Recognition of a Helicobacter RusA protein by a nanobody

The target was a RusA family crossover junction endodeoxyribonuclease from Helicobacter sp., possibly a single domain of it, and the binder was a nanobody. All structures and binding outcomes described here were computed rather than measured.

Target sequence: MQKATLKQDIKPTKKPIALSVHWIKKDRRKRDIDNILKPILDALNGIAYYDDSQVTELFVKRQQGAQECLEITIKQL

Starting design: QVKLEESGGGSVQAGGSLRLSCAASGHTDSYNFMGWFRQVPGKEREGVARIRRSDGPTWYADSVRDRFTISQDNAKNTVYLQMNSLKLEDTAIYYCTLIRVRGNTYSIDDNVWGQGTQVTVSS

Computed backbone of the complex, before any changes:
């Protein structure tokens, strides 16, 4: 973890952004990975970036787990 | 326990104005953003405006840009949404949120949500 993990000071930028999405499903119903992308991208407007077109790299990993979780890691490129 | 109390909703004619308020109470130091979402029943919730609490950079959805202004009073842990030139399509339930990004990591499950306040715009 770089000093960037101390980013309680995260602020939106106009630079390109990479997102890594770790989705832990609790239930066994199938939900497509693409169905969660729009809410994720909307949730980060004004936080990580000003417009979701700034997201130029996107990694999504889905797995089964004990608790539902949708965790996003944000990297300024 | 962190709580959000929204106020200022109501009915107004198109072209009118409303000002929403949202007061946060409890231990809020770890939340670095506040914002507003809105939802028309039966449709997806959409972001409206966000503000970074420490220094005030703002963001607005395209549909409200230049009509709505988000602001904050950090001494009162309160965020405001000034809504001008209201249109019929602004009718929705408006939700205040506290948002936490820890380092470079965000989880939607960490958001704190208000109960929502109805805004109704009529012609």

Residues are numbered sequentially along each chain, not by an antibody convention. In the starting model, the binder's CDR3 lay along the target strand from L70 to I74, hydrogen-bonding to its backbone through N104, Y106 and S107. Binder residues F33, I99 and V101 covered a nonpolar patch formed by target I10, P12 and I47. From CDR2, R50 reached the target helix at D42 and A43, W59 lay against the loop that follows, and R52 met the target's D9 to K11 segment.

Each mutant was made from, and compared with, the best design so far, called the working design.

Mutant 1. S54R replaced a CDR2 serine that had no stable contact with the target. The predicted interface after this mutation was plausibly more stable, and S54R was carried forward. The arginine formed no lasting contact in this model either, so the contacts did not explain the gain.

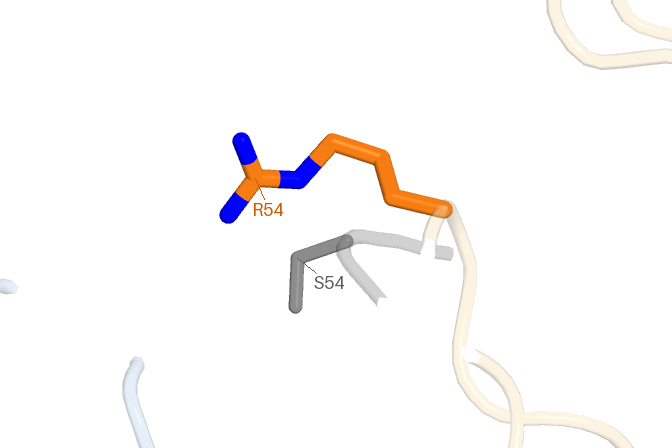
The S54R site, with no target residue near enough to draw; close-ups show the old side chain in gray, the new one in orange and target residues in blue. Here and below, any dashes link polar atoms that lie close in one sampled model; the description keeps to bonds found in a majority of the models.

Mutant 2. S30T added a methyl group to a CDR1 serine that made no consistent target contact. With S30T, predicted binding held about steady, and the working design kept serine. The threonine was equally unengaged, which probably explained the indifference.

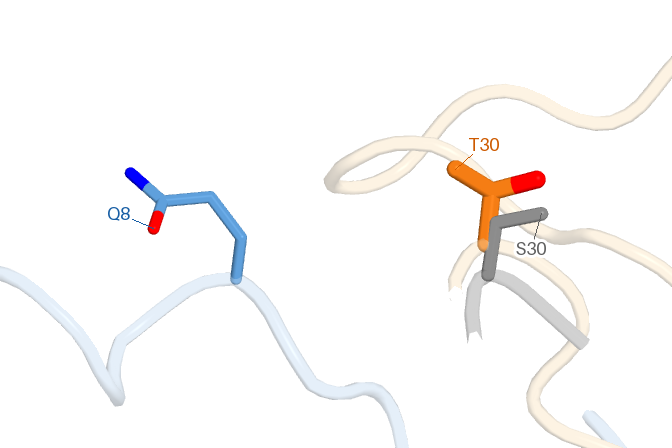
S30T, shown with target Q8.

Mutant 3. F33Y added a hydroxyl to the CDR1 ring that rested on target I10, P12 and I47. Predicted binding dropped sharply, and the mutation was set aside. The tyrosine hydrogen-bonded to the backbone of I10 and still touched I47, but no longer packed against I10 or P12. New contacts from binder N32, Y106 and D109 did not compensate, suggesting that this patch favored a close nonpolar fit over an extra hydrogen bond.

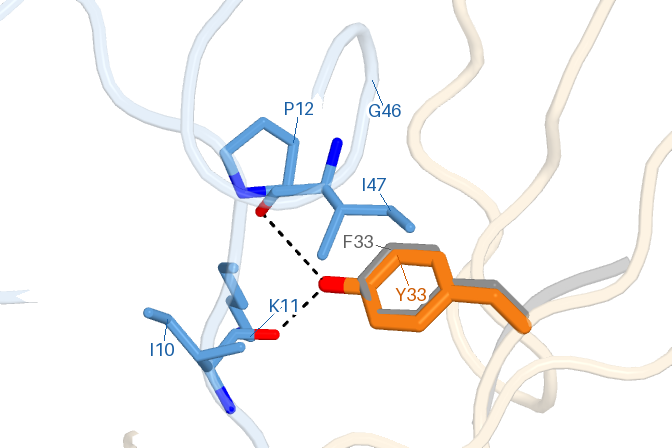
F33Y among target I10, K11, P12, G46 and I47.

Mutant 4. W59S replaced the CDR2 tryptophan that lay against target N45, G46 and Y50 and hydrogen-bonded to the Y50 backbone. As a result, much predicted affinity was lost, and W59 was retained. The mutant could not be placed reliably on the target, so its contacts were unknown. Serine was presumably far too small to cover the loop as the indole had.

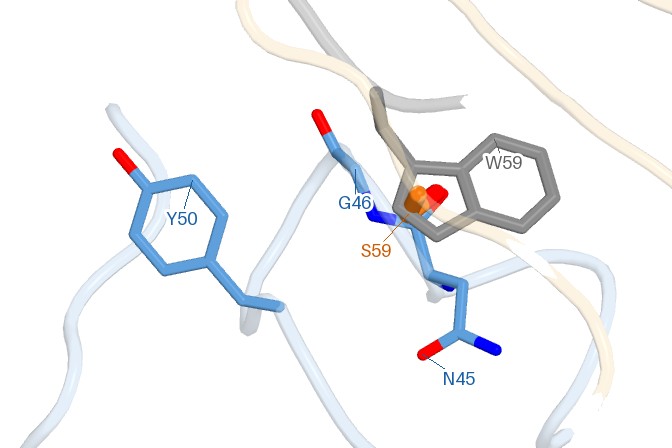
W59S, shown with target N45, G46 and Y50.

Mutant 5. F33W enlarged the ring that contacted target I10, P12 and I47. The modelled interface was plausibly far less stable, and F33 stayed. Tryptophan touched P12, G46 and I47 but not I10. Binder Y106 and D109 gained contacts, while binder W59 lost its hold on target Y50 and binder P57 left target P12. The larger ring probably fitted the patch poorly and disturbed the neighboring CDR2.

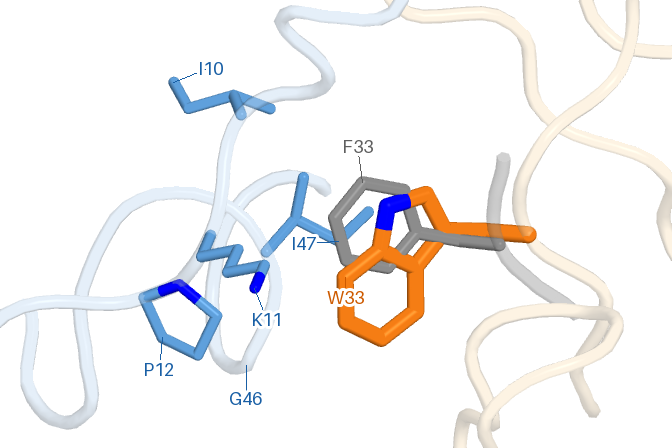
F33W among target I10, K11, P12, G46 and I47.

Mutant 6. I99L, Y106T and I108A changed CDR3 together. I99 had touched target I47, and I108 had grazed target I40 and L70. Y106 had packed against target L44 and I72 while pairing its backbone with that of I72. With these mutations, predicted binding weakened greatly, and none was kept. No dependable bound arrangement emerged. Loss of side-chain bulk along the target strand was a likely cause, though the three effects could not be separated.

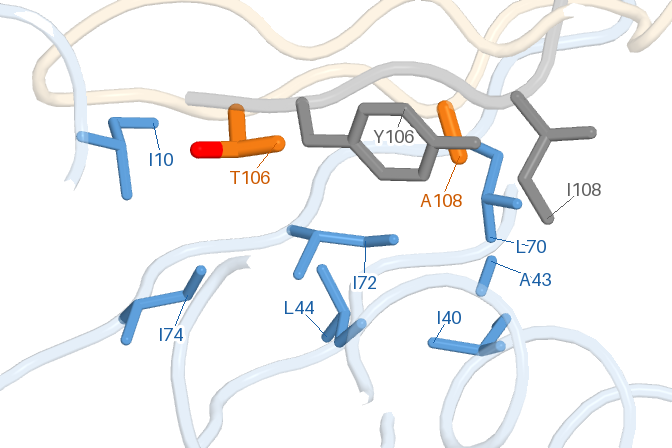
Y106T and I108A, with target residues including I40, L44, L70 and I72.

Mutant 7. R50M, Y106F and D109Q were combined. Binder R50 had hydrogen-bonded to the backbone of target D42 and N45 and leaned on A43 and I47. Binder Y106 had engaged target L44 and I72, and D109 had only brushed target E68 and L70. Computed binding fell steeply, leaving the working design unchanged. The mutant's position on the target was uncertain. Methionine could not have supplied the arginine's hydrogen bonds, but the other two mutations may also have contributed.

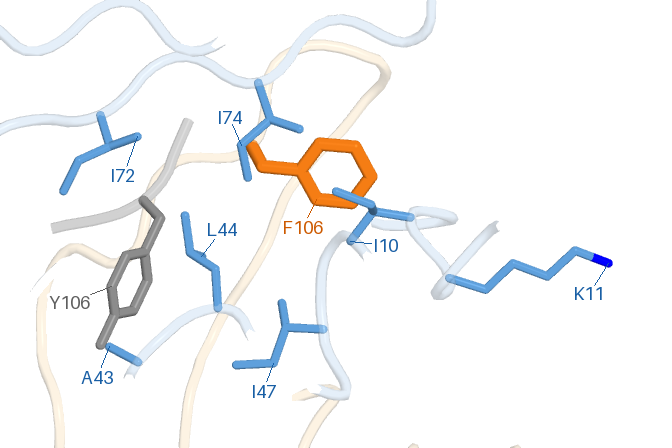
Y106F laid onto the working design's pose, with target residues including A43, L44, I47 and I72.

Mutant 8. N32D, F33I and N104Y altered CDR1 and CDR3. N32 had lightly touched target I10, F33 had covered target I10, P12 and I47, and N104 had hydrogen-bonded to the backbone of target I74. The result was a large loss of predicted affinity, and all three were dropped. The model gave no trustworthy placement. Removal of the aromatic ring, the new charge or the added bulk beside the strand could each have been responsible.

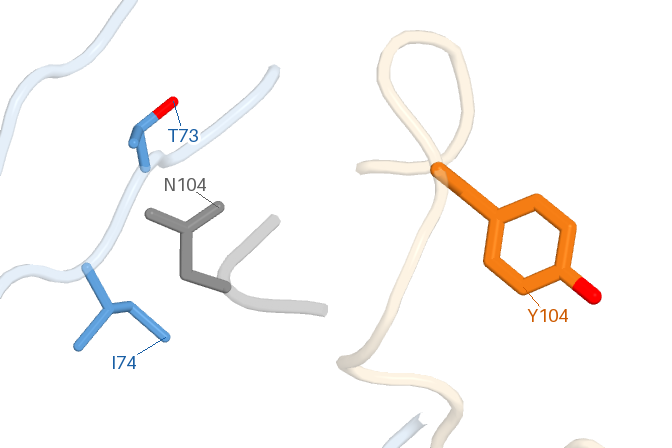
N104Y laid onto the working design's pose, beside target T73 and I74.

Mutant 9. S107R replaced a CDR3 serine that hydrogen-bonded to the backbone of target L70. The computed interface was plausibly more stable, and S107R joined S54R in the working design. The arginine lay along target E71 and formed a salt bridge with it, while binder I108 gained packing against target I72. A long, positive side chain appeared to suit this acidic point on the strand.

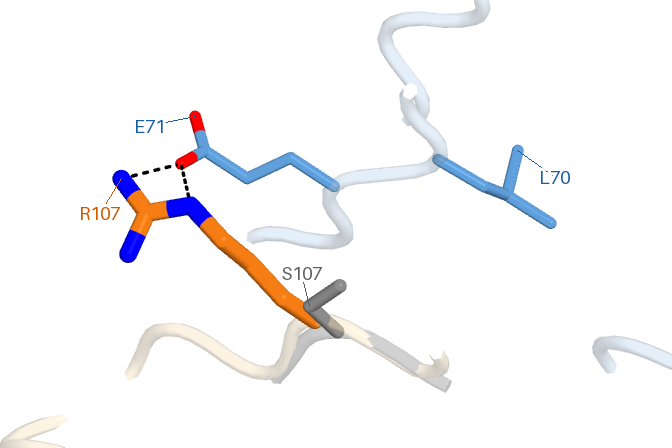
S107R beside target L70 and E71.

Mutant 10. R52L, D55N and P57I all fell in CDR2. R52 had hydrogen-bonded to the backbone of target I10 and lain against K11 despite their like charges. D55 had no regular partner, and P57 had touched target P12. With these mutations, predicted binding weakened, and they were not adopted. L52 still touched target K11, I57 touched K11 and P12, N55 remained free, and binder R54 gained a salt bridge with target D9. The lost backbone hydrogen bond may have outweighed both these additions and the relief of charge repulsion, although R52L was not tested alone.

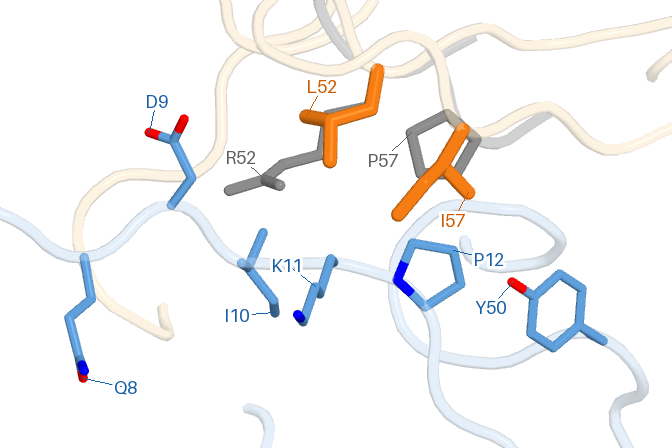
R52L and P57I, with target Q8 to P12 and Y50.

Mutant 11. D29S and S30P in CDR1 accompanied R50T in CDR2. D29 had skimmed target L6, S30 had no fixed contact, and R50 had engaged target D42, A43, N45 and I47. Binding was predicted to drop markedly, and the mutant was discarded. S29 and P30 made no persistent contact, T50 scarcely reached target N45 and G46, and binder I108 lost target I72. Threonine was probably too short to replace the arginine's hydrogen bonds, though the CDR1 mutations could have shared the blame.

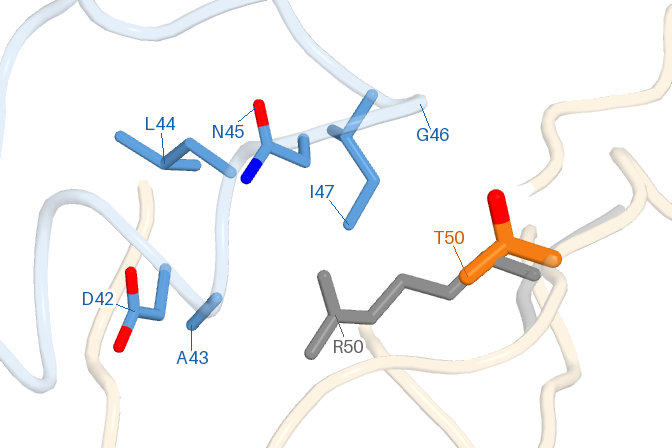
R50T beside the target segment from D42 to I47.

Mutant 12. Y106R replaced the tyrosine that packed against target L44 and I72 and paired with the I72 backbone. As a result, predicted affinity was lost, and Y106 was kept. Arginine preserved the backbone pairing and hydrogen-bonded to the backbone of target A43, while binder T105 gained a hydrogen bond to target T73. The ring's packing was gone, however, suggesting that this space between helix and strand was better served by an aromatic surface than by a charge.

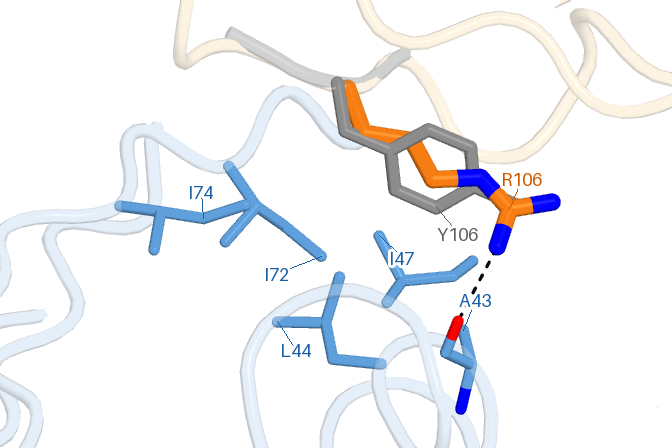
Y106R among target A43, L44, I47, I72 and I74.

Mutant 13. P57E, T105I and I108E were made together. P57 had rested on target P12 and T105 on target E71. I108 had packed against target L70 and I72 and paired with the L70 backbone. The predicted interface was plausibly more stable, and all three entered the working design. E57 packed against target Y50 and hydrogen-bonded to it, I105 stayed on E71, and E108 kept both L70 contacts but not the one with I72. Binder R52 also gained a hydrogen bond to the backbone of target D9, and binder N104 gained packing against target I74. The new grip on Y50 offered a reasonable explanation, but no single mutation could be credited.

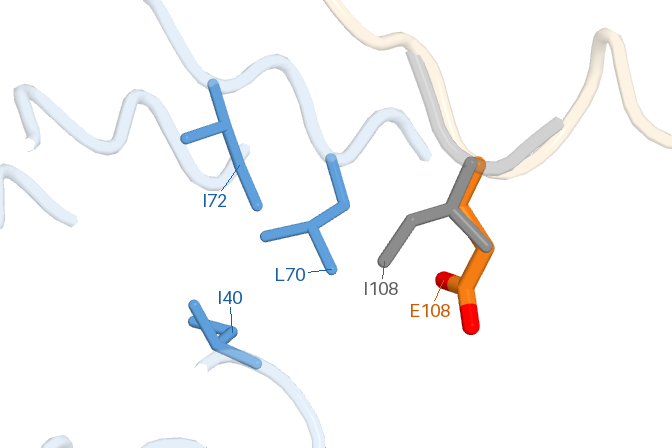
I108E, with target I40, L70 and I72.

Mutant 14. F33I, R54L and E108V placed an aliphatic residue in each CDR. In the working design, F33 touched target I10 and I47, R54 lay against target D9 in a salt bridge, and E108 held target L70. With these mutations, modelled binding weakened severely, and none was retained. V108 preserved the L70 contacts, but I33 reached only I47, and L54 touched D9 without the charge pairing. Binder R52 and N104 lost their recently gained contacts. The reduced cover of I10 and the missing salt bridge were both possible causes.

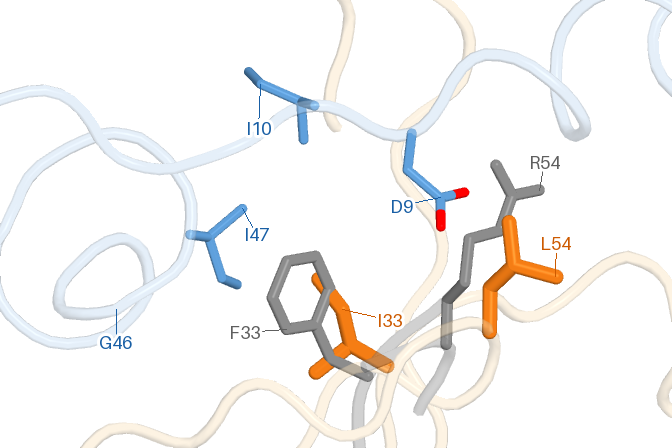
F33I and R54L, with target D9, I10, G46 and I47.

Mutant 15. W59L put leucine in place of the tryptophan spanning target N45, G46 and Y50. Expected binding dropped sharply, and tryptophan remained. Leucine touched only N45, and binder R52 lost its hydrogen bonds to the backbone of target D9 and I10. Together with W59S, this suggested that the site needed the indole's breadth, and perhaps its hydrogen bond, rather than hydrophobicity alone.

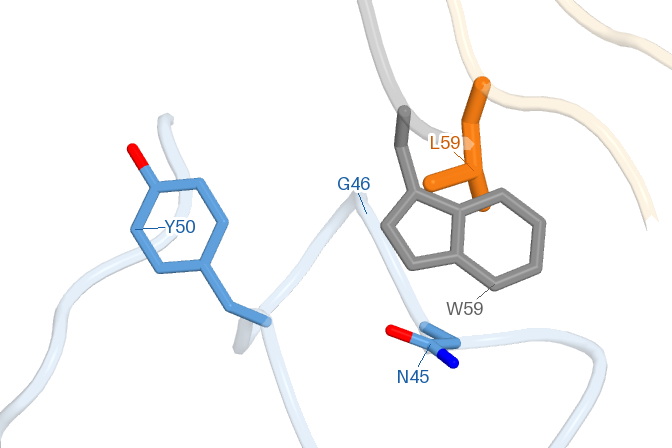
W59L, shown with target N45, G46 and Y50.

Mutant 16. F33Y was made again, now in a working design whose F33 contacted target I10 and I47. Predicted affinity was lost, though the penalty was less severe than in mutant 3, and F33 was kept. Tyrosine again exchanged packing against I10 for a hydrogen bond to its backbone. Binder R52 lost its bond to target D9, binder D55 its salt bridge with target K11, and binder E57 its packing against target Y50. Accommodating the hydroxyl seemed to loosen the adjacent CDR2.

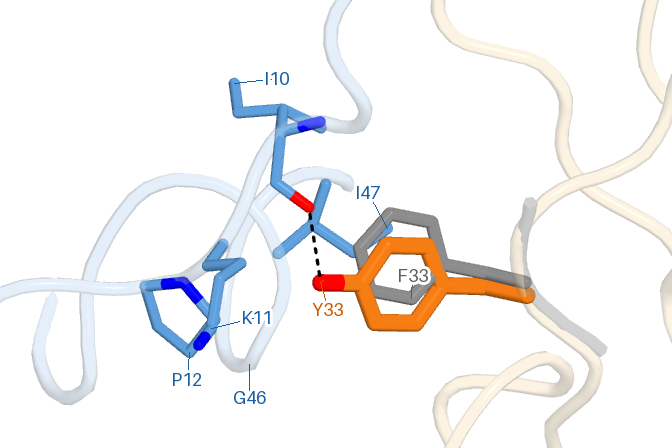
F33Y, shown with target I10, K11, P12, G46 and I47.

Mutant 17. F33K substituted a flexible, charged chain for the ring on target I10 and I47. The computed interface was plausibly much less stable, and the mutation was rejected. Lysine hydrogen-bonded to the backbone of target N45 and lay against G46 and I47, leaving I10. Binder V101 and G103 found new contacts, but binder R50 lost target I47, and R52 lost both hydrogen bonds to the target backbone. Once more, polar contacts apparently could not replace the fit of the phenyl ring.

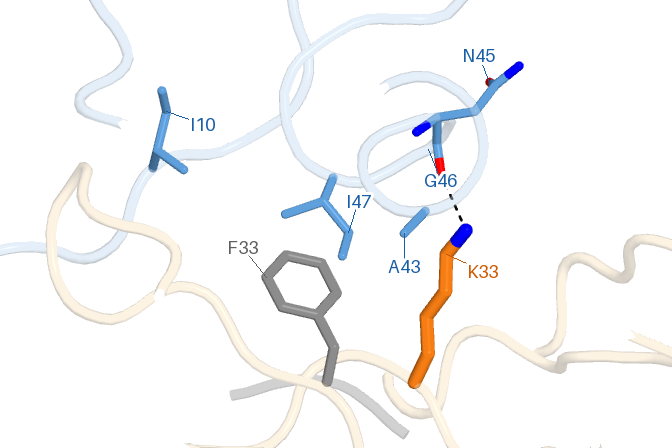
F33K among target I10, A43, N45, G46 and I47.

The best design overall was mutant 13, which carried S54R, P57E, T105I, S107R and I108E. It was predicted to bind far better than the starting design, and its interface was modelled with confidence.

Final design: QVKLEESGGGSVQAGGSLRLSCAASGHTDSYNFMGWFRQVPGKEREGVARIRRRDGETWYADSVRDRFTISQDNAKNTVYLQMNSLKLEDTAIYYCTLIRVRGNIYREDDNVWGQGTQVTVSS

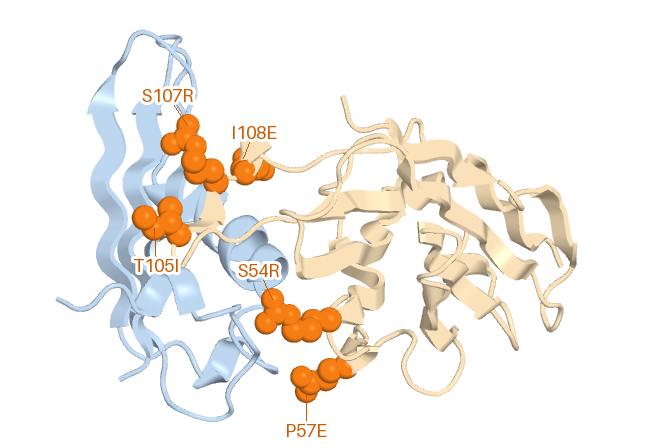
The final complex, with the target in pale blue, the binder in pale orange and side chains that differ from the start as orange spheres.

The predictions favored a binder resting on three aromatic residues: F33 on target I10 and I47, W59 across target N45, G46 and Y50, and Y106 against target A43, L44 and I72. Every single mutation at these positions lowered predicted binding, and position 33 tolerated neither a hydroxyl, a larger ring nor a charge. Binder R50 and R52, whose long side chains hydrogen-bonded to the target backbone, also appeared worth keeping, although they were changed only in combinations.

Around this core, the predictions favored CDR3 backbone pairing along target L70 to I74, with arginine at binder position 107 facing target E71. They also favored arginine at binder position 54, which paired with target D9 in the final model. Binder E57, I105 and E108 were supported only as a group. What they disfavored was shrinking the large central side chains or trading their aromatic packing for new hydrogen bonds.